# Nanobody swaps against an ATP synthase delta/epsilon subunit domain

## The starting design and how it sat

The target was the N-terminal domain of an ATP synthase F1 complex delta/epsilon subunit from a Bacillota bacterium, part of the rotary enzyme that makes ATP. The binder was a nanobody, a single antibody domain that reaches its target mainly through three loops, CDR1 to CDR3. Residues are numbered sequentially along each chain.

Target sequence: MNNLFDVDIICDEKPTISFEATLINVKTSSGVRGIMANCDPVVAILIPSVIEIVKDNNRNKIRIGEGFLSFNKKATILVKDYEAI

Starting nanobody: QVQLQESGGGLVQAGGSLRLSCAVSGIIFSKSIMYWYRQAPGKQRELVAIIIGEGLTTYADSAKGRFTISRDNTKNTVYLQMDNLKPEDTAVYYCNARRGSDEYWGQGTQVTVSS

Predicted complex (target, then binder):
């Protein structure tokens, strides 16, 4: 099994996006951060940016507004909006 | 003029399969988030699946493991492959597209699963 972890991207006006990833790259108020299943718990402020999502050598991108990341074995991303690129 | 047209619904026996299609025109399809919803008689419309970009997908619990959402940007079409269908999957299925603040709905296609 594996380096998969669950991710939820939540906002008020659109349905929650739920998926698995091996890596997500996010831009926080303190810099770029990569999240993997084995990372220690972390909480961060997210700036408006593009999230990169990696699973099975596939890369996906989604644009987000400002928000908040909470990771502890699962990533919860609370954002004002999300958009396709 | 934005148009979303669902097709592929019909009557199928339990355990069977159907593939729904939603042809999209009038918007930049590749930059739209595509959704499938369904509504059974007397129930609220519920989310079934989401696809963003090349293949970032989300499924409702009722659909996981049985349904697969996909898209073909060369045909401006989103699909819902429905396998191992159950009578409780009987509903009108709607496709929905969002881009920015704009939201568009199709007219729906009926899926009826007989026992």
């Amino acid at each position: 099994m594996n380096n998969l972890f669950d991710v939820d991207i939540i906002c008020d006006e659109k349905p929650t996006i739920s998926f698995e990833a091996t890596l997500i790259n996010v831009k926080t108020s303190s810099g770029v951060r990569g999240i993997m299943a084995n990372c220690d718990p972390v909480v961060a402020i997210l700036i408006p940016s593009v999230i990169e999502i990696v699973k099975d050598n596939n890369r996906n991108k989604i644009r987000i507004g400002e928000g908040f990341l909470s990771f502890n074995k699962k990533a919860t991303i609370l954002v004002k909006d999300y958009e396709a690129i | 003029q934005v148009q979303l047209q669902e097709s592929g619904g019909g009557l199928v026996q339990a355990g069977g399969s159907l593939r729904l299609s939603c042809a999209v025109s009038g918007i930049i399809f590749s930059k739209s988030i595509m959704y499938w919803y369904r509504q059974a008689p007397g129930k609220q419309r519920e989310l079934v699946a989401i696809i963003i970009g090349e293949g970032l997908t989300t499924y409702a619990d009722s659909a996981k493991g049985r349904f697969t959402i996909s898209r073909d940007n060369t045909k401006n079409t989103v699909y819902l492959q429905m396998d191992n269908l159950k009578p409780e999957d009987t509903a009108v299925y709607y496709c929905n597209a969002r881009r920015g603040s704009d939201e568009y709905w199709g007219q729906g296609t009926q899926v009826t699963v007989s026992s």

Structures and outcomes alike were computed, and none has been tested at the bench.

In the predicted complex, the nanobody covered target strand residues I17 to F19, I53 to K55 and N58 to I62, plus two loops, E13 to T16 and Y82 to I85. CDR2 did most of the work. Its I52 rested on target I17, I62, Y82 and A84, and L56 covered F19, I53 and N60. T58 hydrogen-bonded through its side chain to the backbone of S18, and G55 bonded to N60 through its own backbone. In CDR1, I33 lay against target Y82 and E83, while Y35 sat on P15 and hydrogen-bonded to Y82. In CDR3, R98 bonded to the backbone of E13 and leaned on K14, and G100 made a backbone hydrogen bond to E83.

## S32->G, I50->P, T57->V, G100->R

This mutant was much less likely to bind, by the model, and the starting design remained the incumbent. S32, I50 and T57 had only light contact with the target, but G100 had its backbone bond to E83. The model could not place the mutant reliably, so its new contacts are unknown. Arginine is far bulkier than glycine and may have been hard to fit at position 100, though four swaps came together.

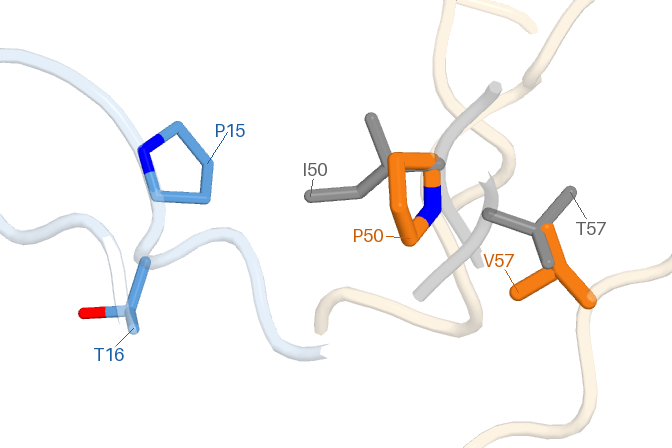
Old side chains in gray, new ones in orange and target residues in blue: I50->P and T57->V, laid onto the earlier design's pose, near target P15 and T16. Only one of the repeated predictions is pictured each time, with dashes for its possible hydrogen bonds; some don't hold up in repeat predictions, and the text doesn't count them.

## K31->E, R98->W

The pair was expected to hurt binding, so the incumbent stood. E31 still brushed target A84, as K31 had. W98 kept its place against K14 but lost the arginine's hydrogen bond to the E13 backbone, and the backbone bond from G100 moved from E83 to K14. The contacts do not show which swap mattered more.

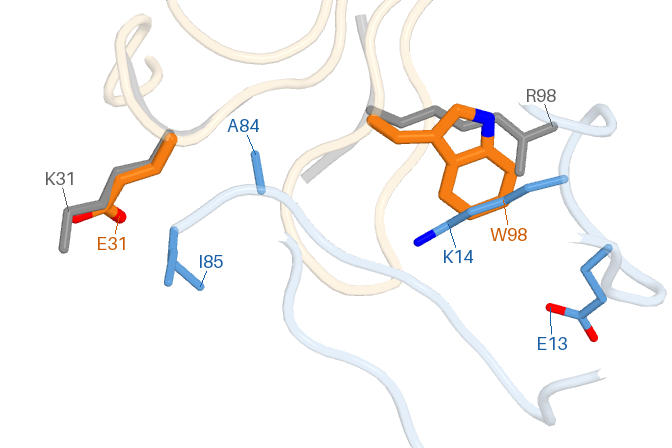
R98->W and K31->E, with target E13, K14, A84 and I85.

## K31->H, I52->V, E54->H, L56->N

By the model, this mutant was far less likely to bind, and the incumbent was kept. Two of the replaced residues, I52 and L56, had been central to the CDR2 contact, but no trustworthy pose emerged to show what replaced them. Asparagine at 56 may have been a poor partner for target F19 and I53, since it puts a polar group where a greasy one had been.

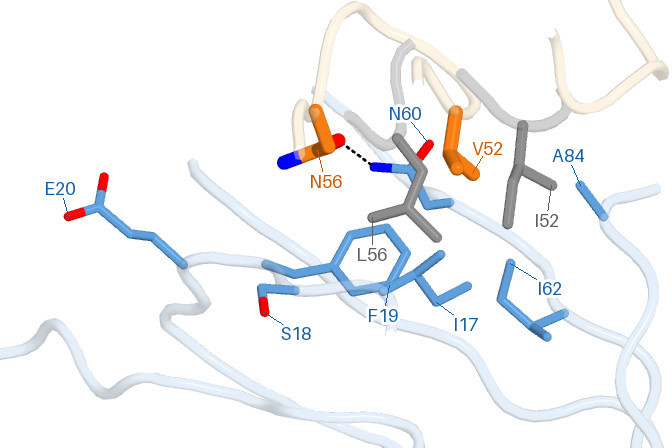
I52->V and L56->N, with target I17, S18, F19, E20, N60, I62 and A84.

## I33->T, R98->W, E103->Q

Predicted binding fell here too, and the incumbent did not change. T33 only grazed A84, where I33 had packed against Y82 and E83. W98 lay on E13 and K14 without the arginine's hydrogen bond, and G100 lost its bond to E83. In partial exchange, I50 settled on I17, and the backbone bond to N60 passed from G55 to E54. Position 103 had no steady contact before or after. With gains and losses mixed, the contacts do not isolate a cause.

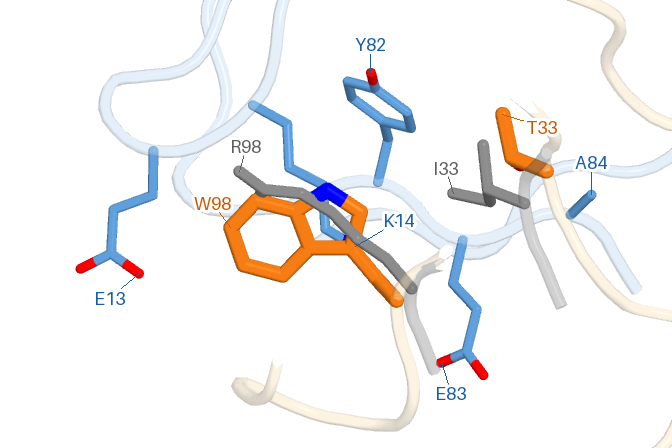
R98->W and I33->T, with target E13, K14, Y82, E83 and A84.

## K31->E, I33->T, G53->S

The model rated this mutant more likely to bind, and it became the incumbent. E31 and T33 touched the Y82 to A84 loop only lightly, so the packing of I33 was given up. S53 hydrogen-bonded to target N60, where G53 had made no steady contact. I50 now rested on I17 and L56 reached I62, while T58 no longer packed on I17. Serine's polar side chain may have helped by pairing with polar N60, but the three swaps were not separated.

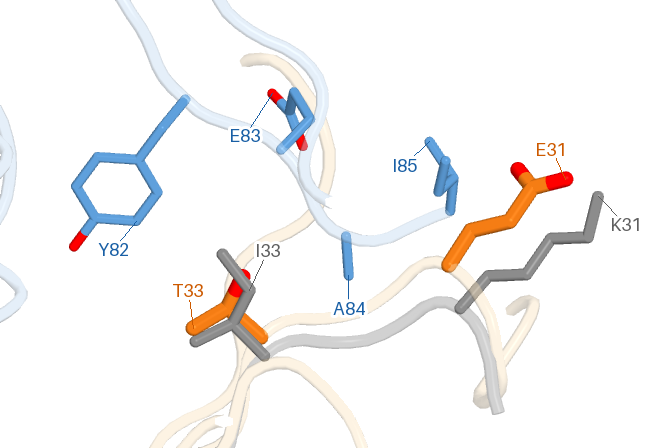
I33->T and K31->E, with target Y82, E83, A84 and I85.

## S30->T, G100->S

Predicted binding was essentially unchanged, and the incumbent was retained without these swaps. T30 brushed A84 and I85 just as S30 had. S100 kept the backbone hydrogen bond to E83. Both replacements are small, which may be why the interface absorbed them.

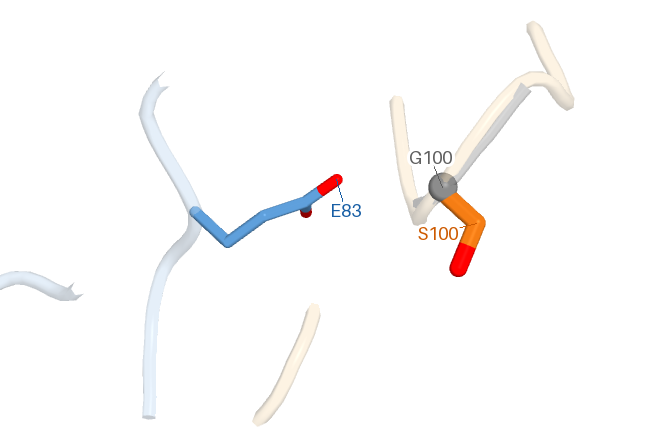
G100->S beside target E83.

## L56->I, R98->W

This mutant was expected to bind better, and both swaps were carried forward. I56 held on to F19, I53 and N60 but let go of I62. W98 stayed against K14 while the bond to the E13 backbone disappeared, as did the one from G100 to E83. The listed contacts shrank, so they do not explain the gain. R98->W had been part of two weaker mutants, which suggests that its value depends on its surroundings.

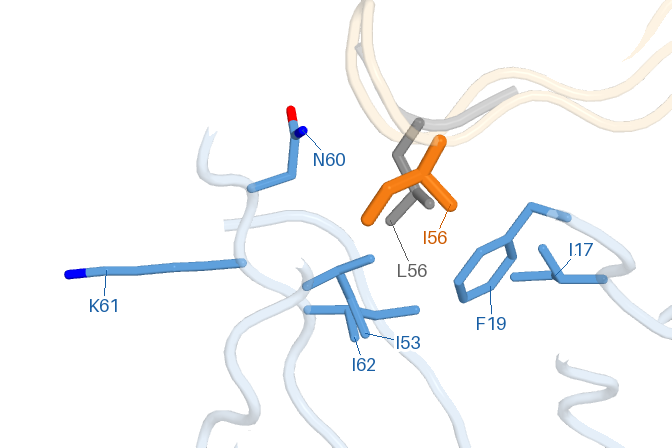
L56->I, with target I17, F19, I53, N60, K61 and I62.

## I52->V, G55->I, T57->I, E103->Q

Here the model again favored the mutant, which became the incumbent with all four swaps. V52 kept I17, I62 and A84 but lost Y82. I55 spread over target I53, V54, K55, N58 and N60 and preserved the backbone bond to N60. I57 still skimmed S18 and F19, and Q103 touched nothing steadily. Around them, S53 packed on N60, E54 made a backbone bond to it, and I56 regained I62. Isoleucine offers a broad nonpolar surface where glycine has no side chain, a plausible source of the gain, though not an isolated one.

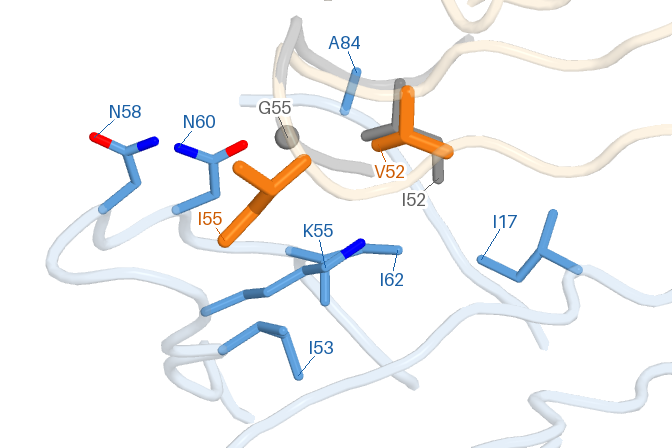
I52->V and G55->I, with target I17, I53, K55, N58, N60, I62 and A84.

## E31->I, Y35->M, I55->D, I57->L

The mutant was predicted to be a far weaker binder, leaving the incumbent in place. I31 gained packing on I85. M35 stayed on P15 but lost the hydrogen bond to Y82. D55 bonded to N58 and N60 yet no longer covered I53 or V54, and L57 grazed the same residues as I57. V52 also lost I17, and E54 its bond to N60. Small, charged aspartate is probably a poor substitute for isoleucine over that nonpolar patch.

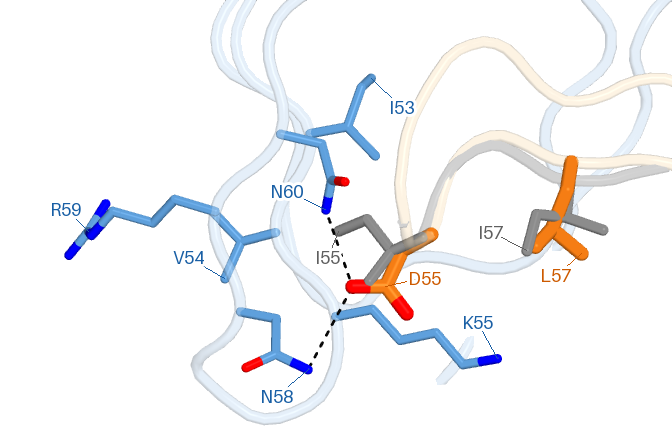
I55->D and I57->L, with target I53, V54, K55, N58, R59 and N60.

## E31->Y, I50->Y, E54->H, I55->D

Expected binding dropped sharply, and the incumbent survived. The swaps replaced I50, which had packed on I17, E54, which had bonded to N60 through its backbone, and I55 with its wide coverage. The model gave no dependable placement, so the new contacts cannot be read. Tyrosine is much larger than isoleucine and may have crowded position 50, but D55 or the others could equally be responsible.

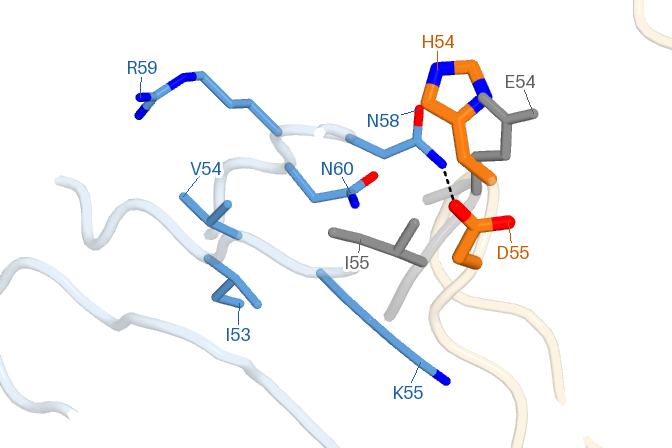
I55->D and E54->H, with target I53, V54, K55, N58, R59 and N60.

## Y35->V, E54->M, I55->Y

This mutant was less likely to bind, by the model, so the incumbent was not replaced. V35 lost touch with both P15 and Y82. M54 merely brushed N60, without the backbone bond. Y55 packed on N58 and N60 but gave up I53, V54, K55 and its own backbone bond, and S53 stopped packing on N60. G100 gained a backbone bond to K14. Valine, small and nonpolar, cannot replace tyrosine's hydrogen bond to Y82, which may be part of the cost.

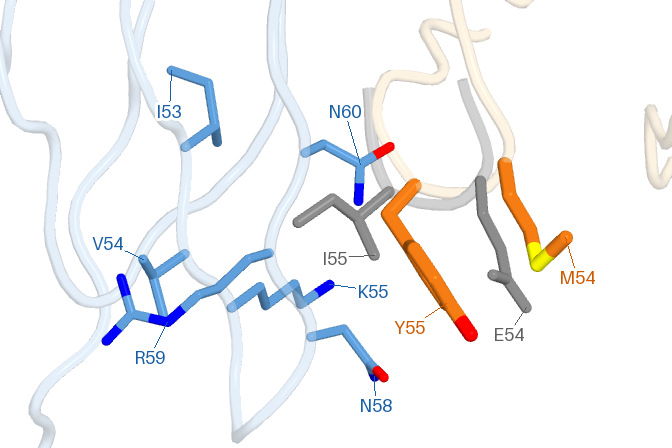
I55->Y and E54->M, with target I53, V54, K55, N58, R59 and N60.

## S30->D, S32->G, Y35->F, I57->V

A large loss was predicted, and the incumbent was unchanged. D30 lost its light touch on A84 and I85, while G32 and V57 kept the faint contacts of their predecessors. F35 still lay on P15 but no longer bonded to Y82. Phenylalanine is tyrosine without the hydroxyl, so that missing polar group may have contributed.

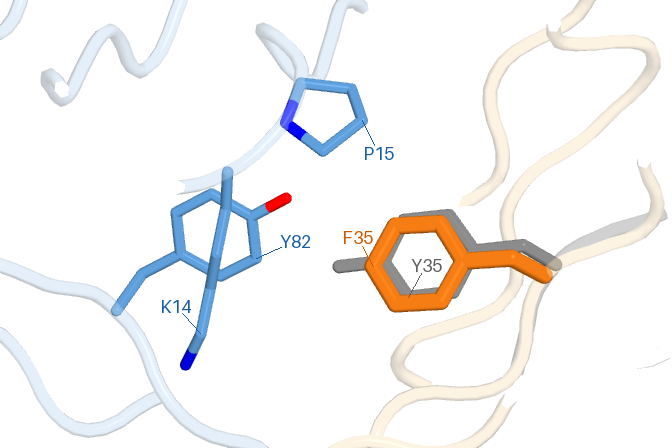
Y35->F, with target K14, P15 and Y82.

## Y35->R, I50->L, S53->M

The model expected this trio to hurt badly, and the incumbent stayed. At stake were the contacts of Y35 with P15 and Y82, of I50 with I17, and of S53 with N60. None could be followed, because the mutant had no reliable pose. Arginine puts a charge where an aromatic ring had rested on P15, which may have been unfavorable.

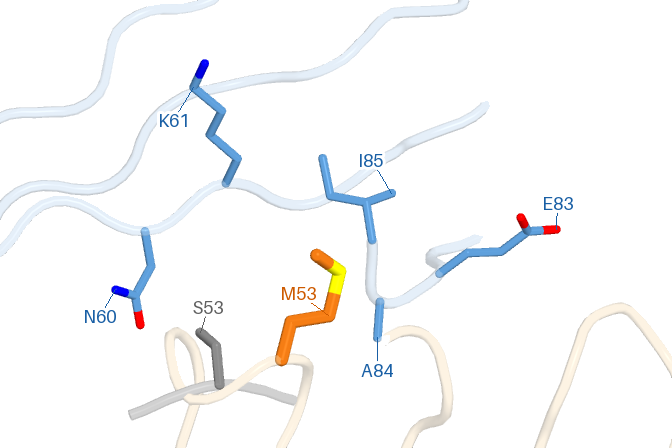
S53->M, laid onto the earlier design's pose, near target N60, K61, E83, A84 and I85.

## E31->M, I55->A, I57->L

Predicted binding went down, and the incumbent held. M31 gained packing on I85, and I56 reached I17, though V52 left it. A55 kept the backbone bond to N60 and some packing on K55 and N60, but lost I53, V54 and N58. L57 touched what I57 had touched. Alanine is probably too small to cover what isoleucine covered.

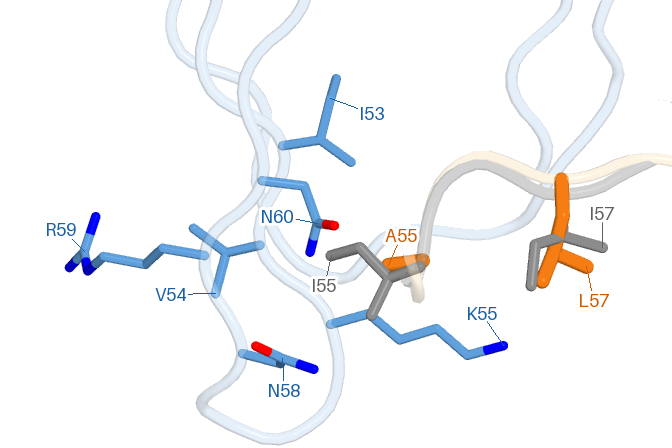
I55->A and I57->L, with target I53, V54, K55, N58, R59 and N60.

## T33->I, S53->D, G100->T

By the model, this mutant was much less likely to bind, and the incumbent remained. I33 packed on Y82, E83 and A84, D53 kept both the bond and the packing to N60, and T100 still grazed K14 and E83. The losses lay elsewhere: I50 and V52 came off I17, and V52 also left I62. The bulkier side chain at 33 may have disturbed the fit of CDR2, but the other swaps cannot be ruled out.

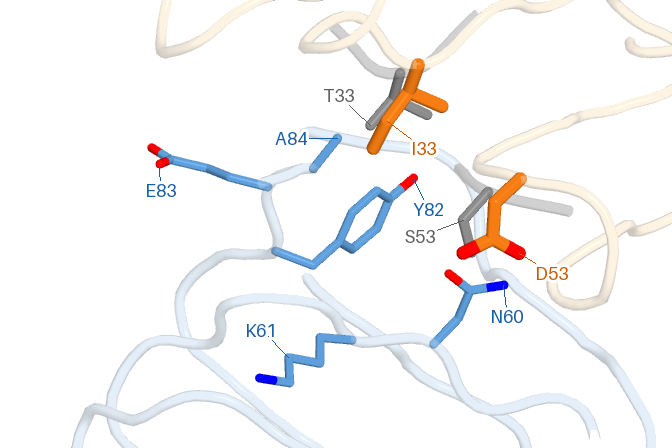
T33->I and S53->D, with target N60, K61, Y82, E83 and A84.

## S32->R, G100->R

These two arginines were expected to hurt, and the incumbent was kept. R32 lightly touched E83 and A84, and R100 had no steady contact. T33 gained packing on Y82 and two hydrogen bonds to E83, one from its backbone and one from its side chain. The added contacts do not explain the decline.

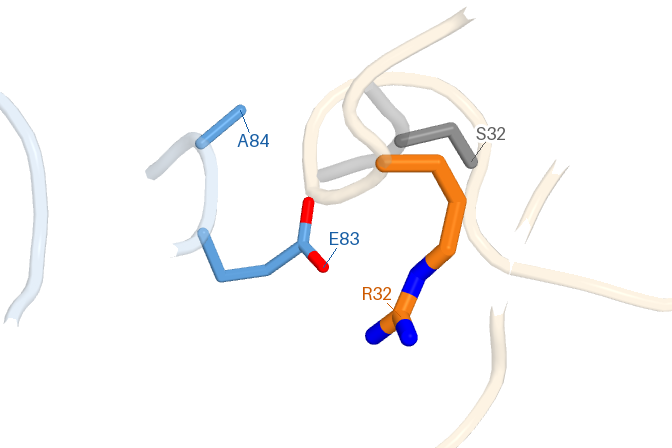
S32->R, with target E83 and A84.

## The final design

The best design overall was the mutant that introduced I52->V, G55->I, T57->I and E103->Q, on top of K31->E, I33->T, G53->S, L56->I and R98->W. The model rated it far more likely to bind than the starting design, with a confident predicted interface.

Final nanobody: QVQLQESGGGLVQAGGSLRLSCAVSGIIFSESTMYWYRQAPGKQRELVAIIVSEIIITYADSAKGRFTISRDNTKNTVYLQMDNLKPEDTAVYYCNAWRGSDQYWGQGTQVTVSS

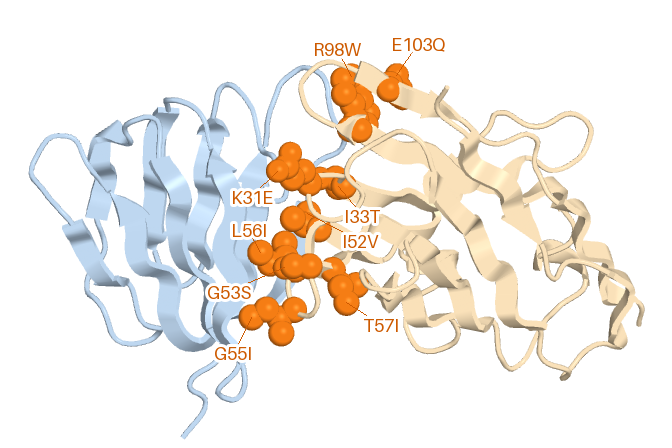
The whole final complex, target in pale blue and binder in pale orange, with side chains that differ from the start as orange spheres.

## What this target wants from a binder

The predictions favor a CDR2 that lays nonpolar side chains along the target's strands. Position 55 wants a broad aliphatic residue: isoleucine covered I53 to K55, N58 and N60, while aspartate, tyrosine and alanine all appeared in weaker mutants. Position 56 suits leucine or isoleucine against F19 and I53, and asparagine there came with a large loss. I50 and V52 share I17; proline, tyrosine and leucine at 50 all fared worse in company.

Some polar contacts also look worth keeping. Position 53 suits a small polar serine facing N60. T58, never changed, bonds to the S18 backbone. Y35 both covers P15 and bonds to Y82, and no mutant that replaced it did better.

Other lessons are weaker. Tryptophan at 98 can sit on K14, but its benefit depended on context. Position 100 tolerated serine, whereas arginine and threonine came with losses. Isoleucine at 57 was kept over leucine and valine, though contacts do not show why. The predictions advise against charge at 55, polarity at 56 and bulk at 100. Because most swaps were tested in groups, each of these remains a lead rather than a rule.